The target is an SCP domain-containing protein from Planctomycetaceae.

Target sequence: MRISRTWSVVACGLFALAVFGQEPANALQQVPGSATSKQQVLIKKLHEAHSAARDERGLVGSRLVSEISRDAQKHADWMAATGQFVHSEMGYWEVIQTGPQTPQKAIEGWLESQAHREILMSGAEIGFGFAESNGVAYWVGLVR

Starting minibinder sequence: MPRYRLRFRDPGDESRTAEVDVDLPPQNSPAEGFAAAADDGSIGYDPAVERLLDEGYVLEQILRV

Backbone model:
């Protein structure tokens, strides 16, 4: 059994400070947020389905806002990690659900529920998040 | 005021859905709730839930109100 000990003491605060300025390495045009490539595709599809539902009702589509999607994604990730199924208390109008396996079914599910439909038909700005754990998909929509 | 909305769907007619609002989650987590509904056909919650499961409806979604 061999335990390698570091012989260099923790660098002075100089090295620690260099790590604190955590800028997105190579984040040239996109804010990398917490969303994976799969999650980003699903967020886009959620927005497309939501926009179509608003258009069908004679409403102007809501603008997909990256900041709001980052907030939605943080909450989806938290629910998936903890198994807790509760509202985020972030001050948005919020819809959450579990069960649907596609973004189209997720939007349909909210639209078929009057209270959730009223939220999705409100506001002008929206963001979405999606996370999965133990075969359970958590879908989040935030409206402002 | 109810915290959870359970959505059921008739597998023989996808246009037929039913909702039941409950104060407590179906189980300790959504995963356990779906499993209980699929295995037993009865979760022993609300008489409306039991009737839907007895009629062959499937628990499809859990929404937070």
């Amino acid at each position: 059994m061999r335990i390698s000990r570091t012989w260099s003491v923790v660098a002075c605060g100089l090295f620690a400070l260099a790590v604190f300025g955590q800028e997105p390495a190579n984040a040239l045009q996109q804010v990398p947020g917490s969303a994976t490539s799969k999650q980003q595709v699903l967020i886009k599809k959620l927005h497309e389905a939501h926009s179509a539902a608003r258009d069908e009702r004679g409403l102007v589509g809501s603008r997909l806002v990256s900041e709001i999607s980052r907030d939605a994604q943080k909450h989806a990730d938290w629910m998936a990690a903890t198994g807790q199924f509760v509202h985020s208390e972030m001050g948005y109008w919020e819809v959450i659900q579990t069960g649907p396996q596609t973004p189209q079914k997720a939007i349909e599910g909210w639209l078929e529920s009057q209270a959730h439909r009223e939220i999705l038909m409100s506001g002008a700005e929206i963001g979405f998040g999606f996370a999965e754990s133990n075969g359970v998909a958590y879908w989040v929509g935030l409206v402002r | 005021m109810p915290r959870y909305r359970l959505r059921f769907r008739d597998p023989g007619d996808e246009s037929r859905t039913a909702e039941v609002d409950v104060d407590l989650p179906p189980q300790n987590s959504p995963a356990e709730g779906f499993a209980a509904a699929a295995d037993d056909g009865s979760i022993g919650y609300d008489p409306a839930v039991e009737r839907l499961l007895d009629e062959g409806y499937v628990l499809e979604q859990i929404l937070r109100v």

All structures and binding outcomes described here are computed predictions, not measurements.

## Mutant 1: Glu19Arg

Glu19Arg, in the binder's second strand, is predicted to destabilize the complex relative to the starting design. The glutamate has no persistent contact with the target, and the arginine mutant cannot be placed reliably, so contacts do not explain the cost of reversing this charge. The start remains the running best.

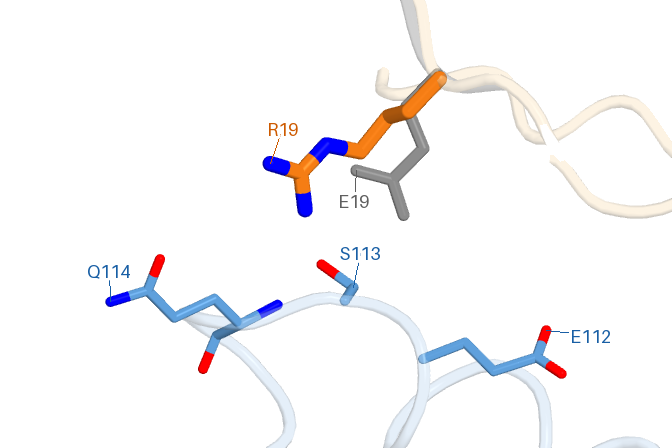
Glu19Arg overlaid on the earlier pose, with the old side chain in gray, the new one in orange and target Glu112, Ser113 and Gln114 in blue. These views use one predicted model apiece and draw its polar contacts as dashes; the description keeps to bonds found in a majority of the models.

## Mutant 2: Leu63Ser

In the third strand, Leu63Ser is predicted to destabilize the complex and is dropped. The leucine lies against target Gln97, Trp110 and His116, whereas with serine the binding geometry becomes uncertain. A small polar side chain probably leaves this aromatic patch uncovered.

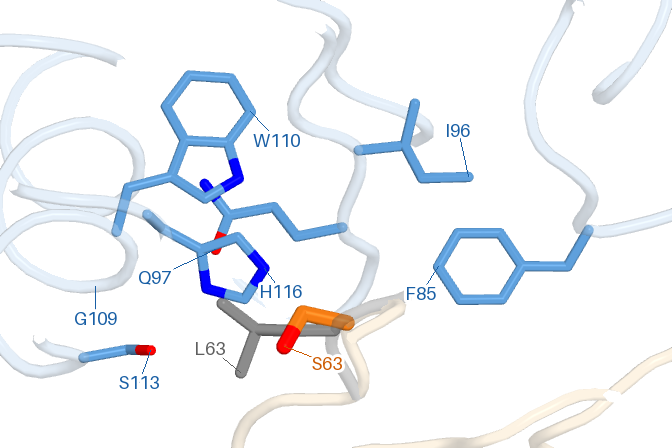
Leu63Ser among target residues including Gln97, Trp110 and His116.

## Mutant 3: Leu63Ala

Leu63Ala is also predicted to destabilize the complex, leaving the running best unchanged. Again no dependable arrangement emerges. Alanine is nonpolar, so serine's hydroxyl is unlikely to be the whole problem: the site seems to need leucine's reach toward target Trp110 and His116.

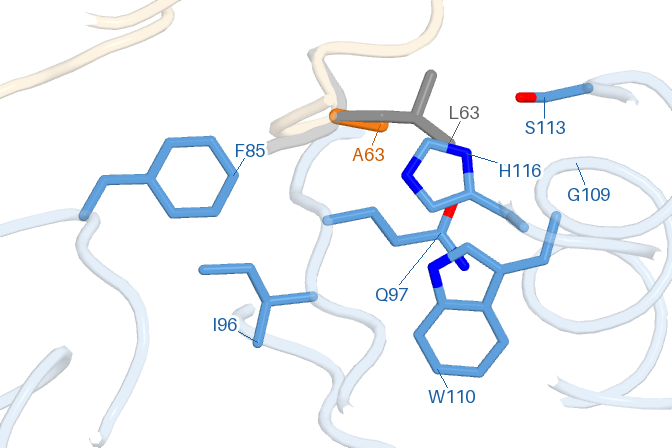
Leu63Ala with target Gln97, Trp110, His116 and their neighbours.

## Mutant 4: Arg7Ser

The first-strand substitution Arg7Ser is predicted to destabilize the complex severely and is discarded. The arginine rests against target Glu112, forms a salt bridge with it and hydrogen-bonds to the backbone of target Gly109. The serine mutant has no well-defined placement, plausibly because it lacks both the length and the charge behind those interactions.

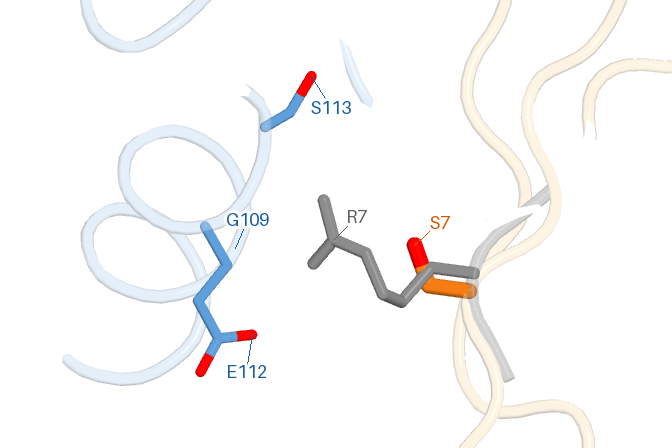
Arg7Ser overlaid on the earlier pose, beside target Gly109, Glu112 and Ser113.

## Mutant 5: Val65Phe

At the binder's C terminus, Val65Phe is predicted to stabilize the complex and becomes the running best. Valine offers only a backbone hydrogen bond to target His87. Phenylalanine keeps that bond and also settles against target Ala115 and His116, and this added packing is the likely benefit.

The binder shifts as well: its Arg64 gains a hydrogen bond to the backbone of target Phe85, while its Arg7 loses the salt bridge to target Glu112.

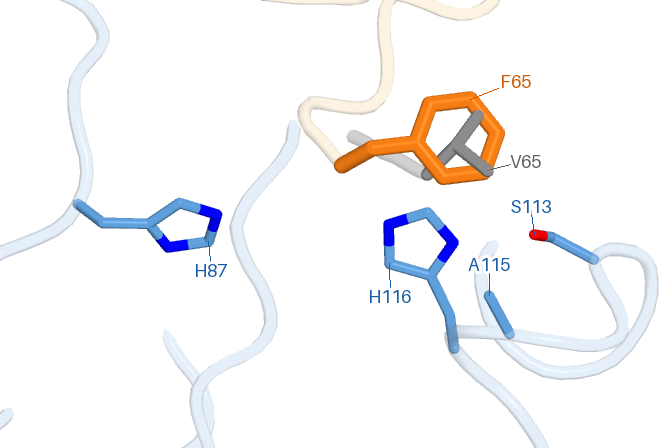
Val65Phe near target His87, Ala115 and His116, with the old binder overlaid on the new pose.

## Mutant 6: Gly44Tyr

Gly44Tyr leaves predicted stability about level with the running best and is not kept. Neither residue makes lasting contact with the target from this binder loop, so the added ring apparently has nothing to engage.

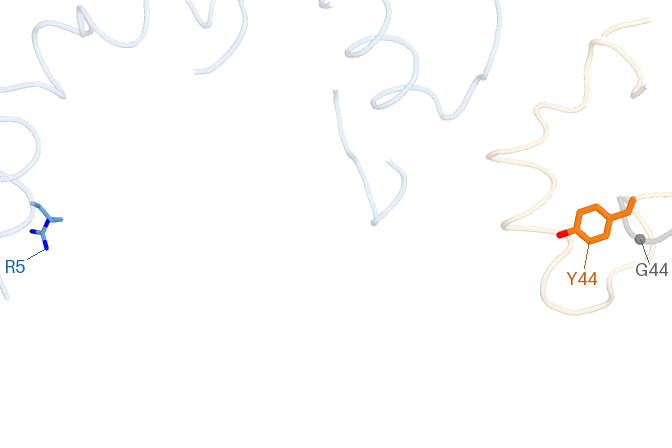
Gly44Tyr shown with target Arg5.

## Mutant 7: Glu19Ser

Glu19Ser is predicted to stabilize the complex and joins Val65Phe in the running best. Where glutamate had no regular partner, serine just grazes target Glu112. The binder repositions, so that its Arg5 and Arg7 both form salt bridges with Glu112 and its Arg5 meets target Ser113, although Arg7 gives up the hydrogen bond to target Gly109.

Removing a negative charge near Glu112 may help the arginines engage. That cannot be the full explanation, since arginine at position 19 fared worse in the starting design; being small and neutral may matter too.

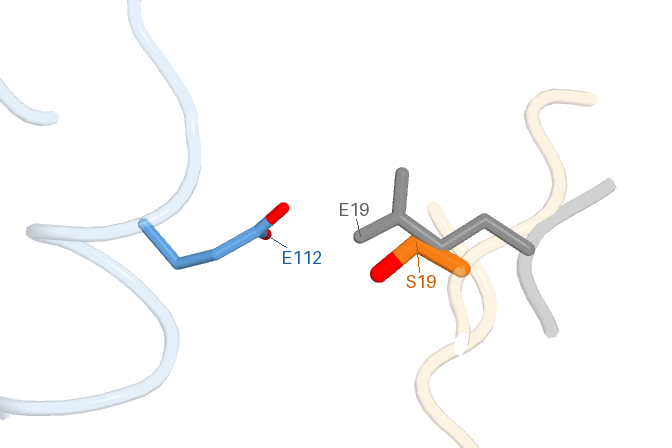
Glu19Ser beside target Glu112.

## Mutant 8: Gly33Ile + Arg64Leu

Together, Gly33Ile + Arg64Leu are predicted to stabilize the complex, and both are carried forward. Position 33, in the binder's first helix, has no sustained target contact before or after. In the third strand, Leu64 loses arginine's hydrogen bond to the backbone of target Phe85. It retains the packing against target Phe85, Val86, His87 and Ile96, along with its own backbone bonds to Ile96 and His116.

Leucine is a reasonable match for this largely nonpolar surface, but the pose also moves, and neither substitution can be credited alone.

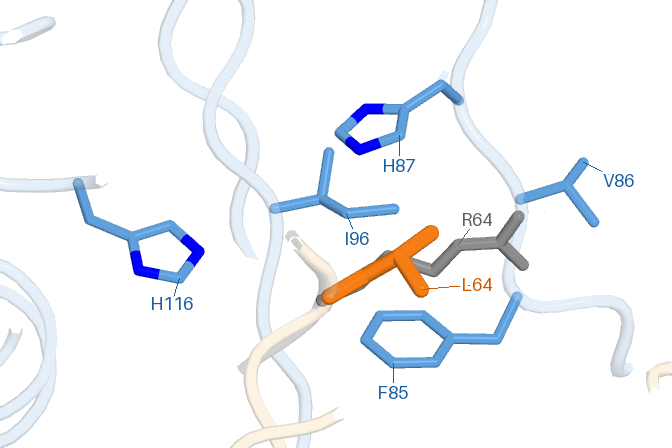
Arg64Leu with target Phe85, Val86, His87, Ile96 and His116, the old binder overlaid on the new pose.

## Mutant 9: Ile62Leu

Ile62Leu makes no appreciable difference to predicted stability, so isoleucine stays. Both isomers sit against target Phe85 and Thr98 and pair backbone to backbone with Thr98. Where the side chain branches seems unimportant at this third-strand position.

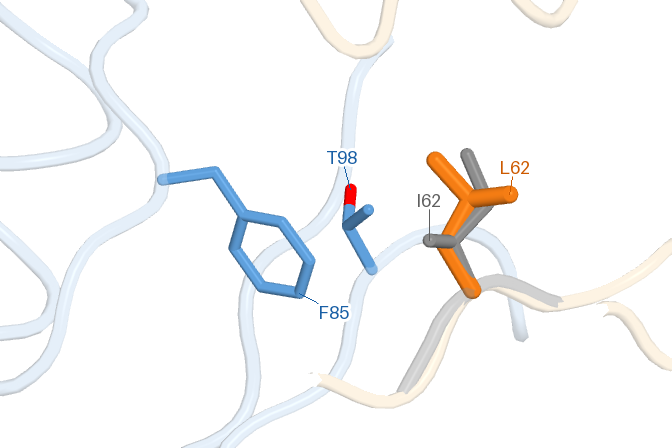
Ile62Leu next to target Phe85 and Thr98.

## Mutant 10: Tyr45Phe

The prediction for Tyr45Phe is neutral, and the running best stands. This binder loop residue does not consistently touch the target with or without its hydroxyl, which fits the lack of effect.

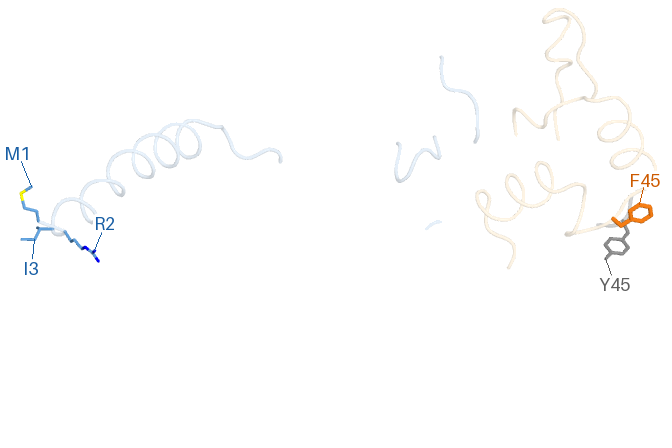
Tyr45Phe shown with target Met1, Arg2 and Ile3.

## Mutant 11: Leu64Asn

With Leu64Asn, the complex is predicted to be about as stable as before, and leucine is retained. Asparagine still lies against target Phe85 and Ile96 but no longer packs against Val86 or His87. It adds a hydrogen bond to the Phe85 backbone and another from its own backbone to His87.

These polar contacts may offset the lost packing. The tie also cautions against attributing the gain in mutant 8 simply to hydrophobicity at position 64.

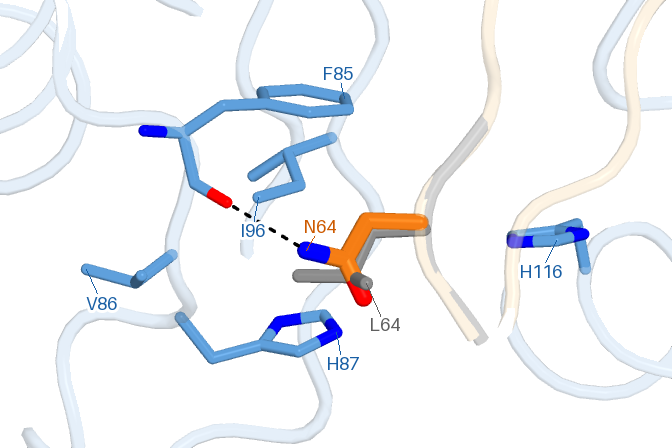
Leu64Asn among target Phe85, Val86, His87, Ile96 and His116.

## Mutant 12: Ser42Asn + Glu60Trp

Ser42Asn + Glu60Trp has little net effect on predicted stability and is not adopted. Loop position 42 has no regular target partner either way. In the third strand, tryptophan keeps glutamate's packing against target Lys105 but trades the salt bridge for contact with target Pro100.

Binder Arg7 also leaves target Gly109, and binder Arg9 loses its salt bridge to target Glu108. The larger nonpolar surface may roughly repay these losses.

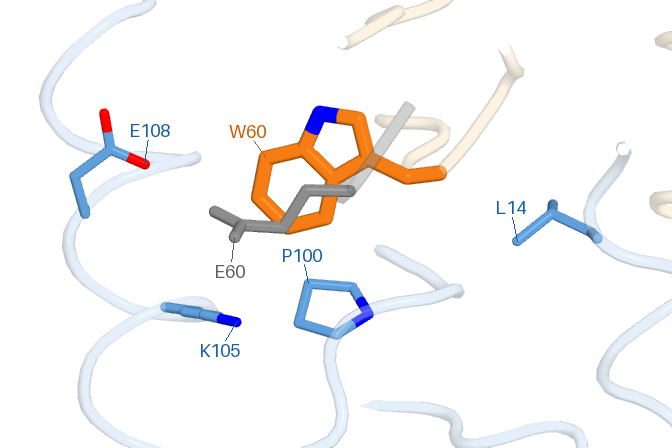
Glu60Trp with target residues including Pro100, Lys105 and Glu108.

## Mutant 13: Asn28His

Asn28His is predicted neither to stabilize nor to destabilize the complex, and it is set aside. Like the asparagine it replaces, histidine finds no persistent target contact from this binder loop.

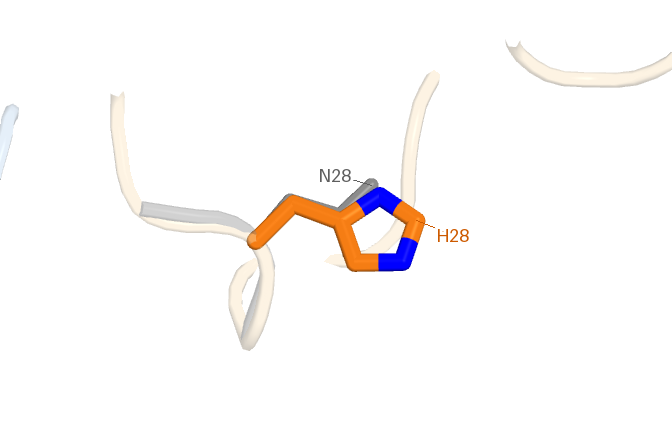
Asn28His with the old binder overlaid on the new pose and no target residue near enough to draw.

## Mutant 14: Asn28Gly + Leu63Glu

The pair Asn28Gly + Leu63Glu is predicted to destabilize the complex strongly and is rejected. Binder Gly28 gains a main-chain hydrogen bond with target Phe85. Binder Glu63 stays against target Trp110 and His116 and hydrogen-bonds to Ser113 and His116, but loses leucine's contact with Gln97. Among other rearrangements, the salt bridges from binder Arg9 to target Glu108 and from binder Glu14 to target Lys105 disappear.

Stripping water from a carboxylate beside Trp110 probably costs more than the new bonds return. That agrees with the earlier preference for leucine here, although a contribution from the flexible glycine cannot be excluded.

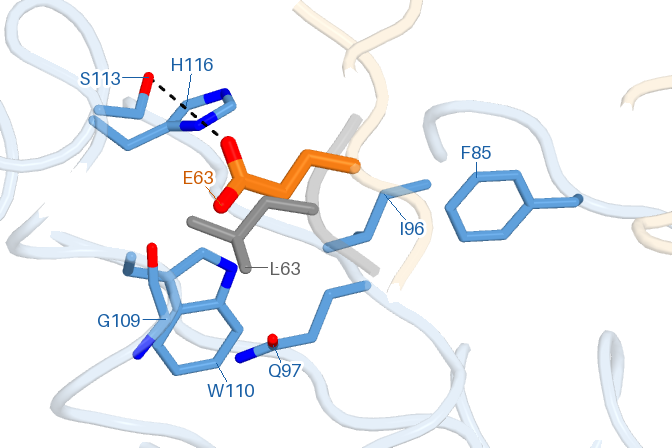
Leu63Glu among target residues including Gln97, Trp110, Ser113 and His116.

## Mutant 15: Ser42Thr + Phe65Trp

Combining Ser42Thr + Phe65Trp is predicted to destabilize the complex, so neither is kept. Binder position 42 again makes no lasting contact. Tryptophan preserves the backbone bond to target His87 and the packing against Ala115, but loses phenylalanine's contact with His116. The larger ring may fit less well, though its effect is not tested separately.

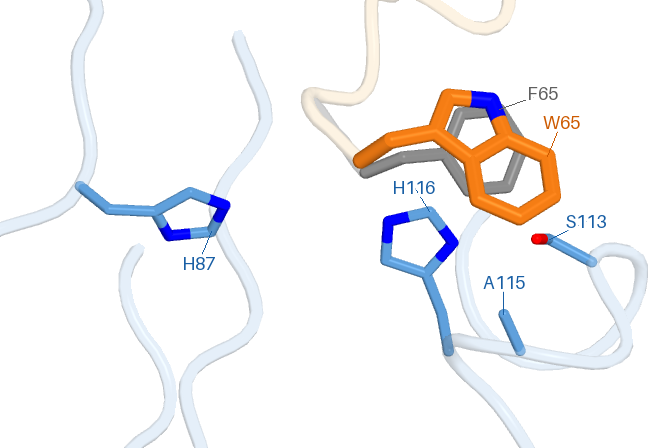
Phe65Trp beside target His87, Ser113, Ala115 and His116.

## Mutant 16: Arg5Pro + Glu32Ile

Arg5Pro + Glu32Ile is predicted to destabilize the complex, and the running best holds. Binder Arg5 leans on target Ser113, whereas proline only brushes target His116; helix position 32 has no steady partner in either form. Binder Leu64 also loses its main-chain bond with target Ile96.

Proline lacks an amide hydrogen and suits strands poorly, so it may distort the binder's sheet. The helix substitution could contribute as well.

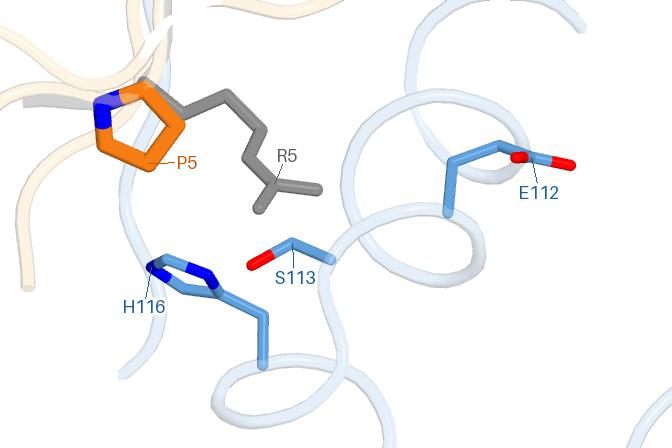
Arg5Pro near target Glu112, Ser113 and His116.

## Mutant 17: Ile62Phe

Predicted stability is essentially unchanged by Ile62Phe, which is not taken forward. The ring meets the same target residues, Phe85 and Thr98, and the backbone pairing survives. This site seems to accommodate extra bulk without rewarding it.

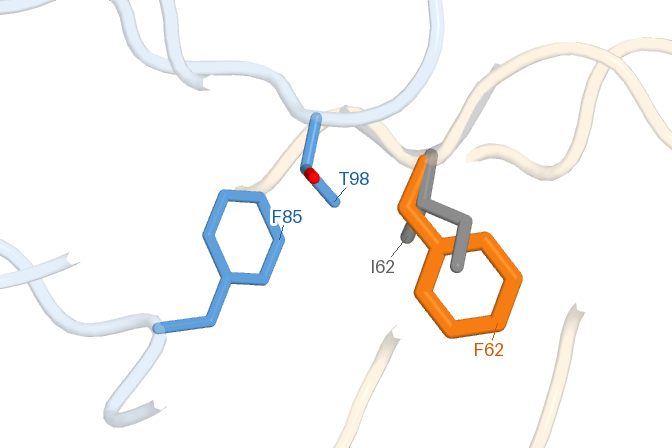
Ile62Phe next to target Phe85 and Thr98.

## Mutant 18: Phe34Gln

In the first helix, Phe34Gln is predicted to leave the complex about equally stable, and phenylalanine stays. Glutamine gives up the ring's contacts with target Thr98 and Gly99, and binder Arg9 and Glu14 lose their salt bridges. Possibly in compensation, binder Leu63 reaches target Gly109, and binder Arg9 no longer sits near the like charge of target Lys105.

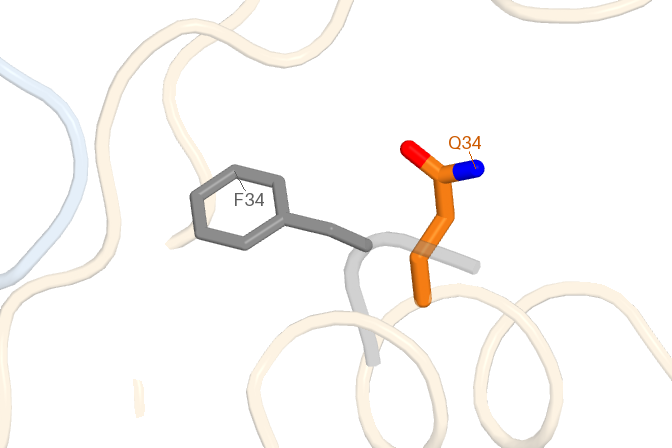
Phe34Gln with the old binder overlaid on the new pose and no target residue within drawing range.

## The overall best design

The best design is mutant 8, which carries Glu19Ser + Gly33Ile + Arg64Leu + Val65Phe. Together these substitutions are predicted to stabilize the complex greatly relative to the start, and the interface is modelled with confidence.

Final sequence: MPRYRLRFRDPGDESRTASVDVDLPPQNSPAEIFAAAADDGSIGYDPAVERLLDEGYVLEQILLF

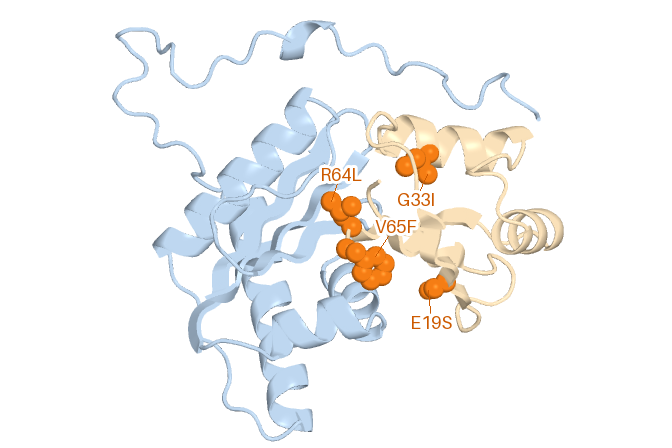
The final complex, with the target in pale blue, the binder in pale orange and side chains that differ from the start as orange spheres.

## What this target wants from a binder

The predictions favor a binder strand that pairs with target Thr98 and Ile96 through the backbone of positions 62 and 64. Between them, position 63 does best with leucine against target Gln97, Trp110 and His116. Its neighbours are more forgiving: isoleucine, leucine and phenylalanine perform alike at 62, as do leucine and asparagine at 64. At position 65, phenylalanine is favored, covering both Ala115 and His116 of the target.

Beside this packing, the predictions favor charge complementarity with the target helix. In the final model, binder Arg7 pairs with target Glu108 and Glu112, binder Arg9 with Glu108, and binder Glu14 and Glu60 with target Lys105. Arg7 appears especially important, while the other bridges can be traded for different contacts. A small neutral residue suits position 19, where serine ends up hydrogen-bonded to target Glu112.

The predictions argue against shrinking binder Leu63, replacing Arg7 with serine or putting arginine at 19. With less certainty, since they come from double mutants, they also disfavor glutamate at 63, tryptophan at 65 and proline at 5. Single substitutions in loops that make no lasting target contact bring no predicted gain.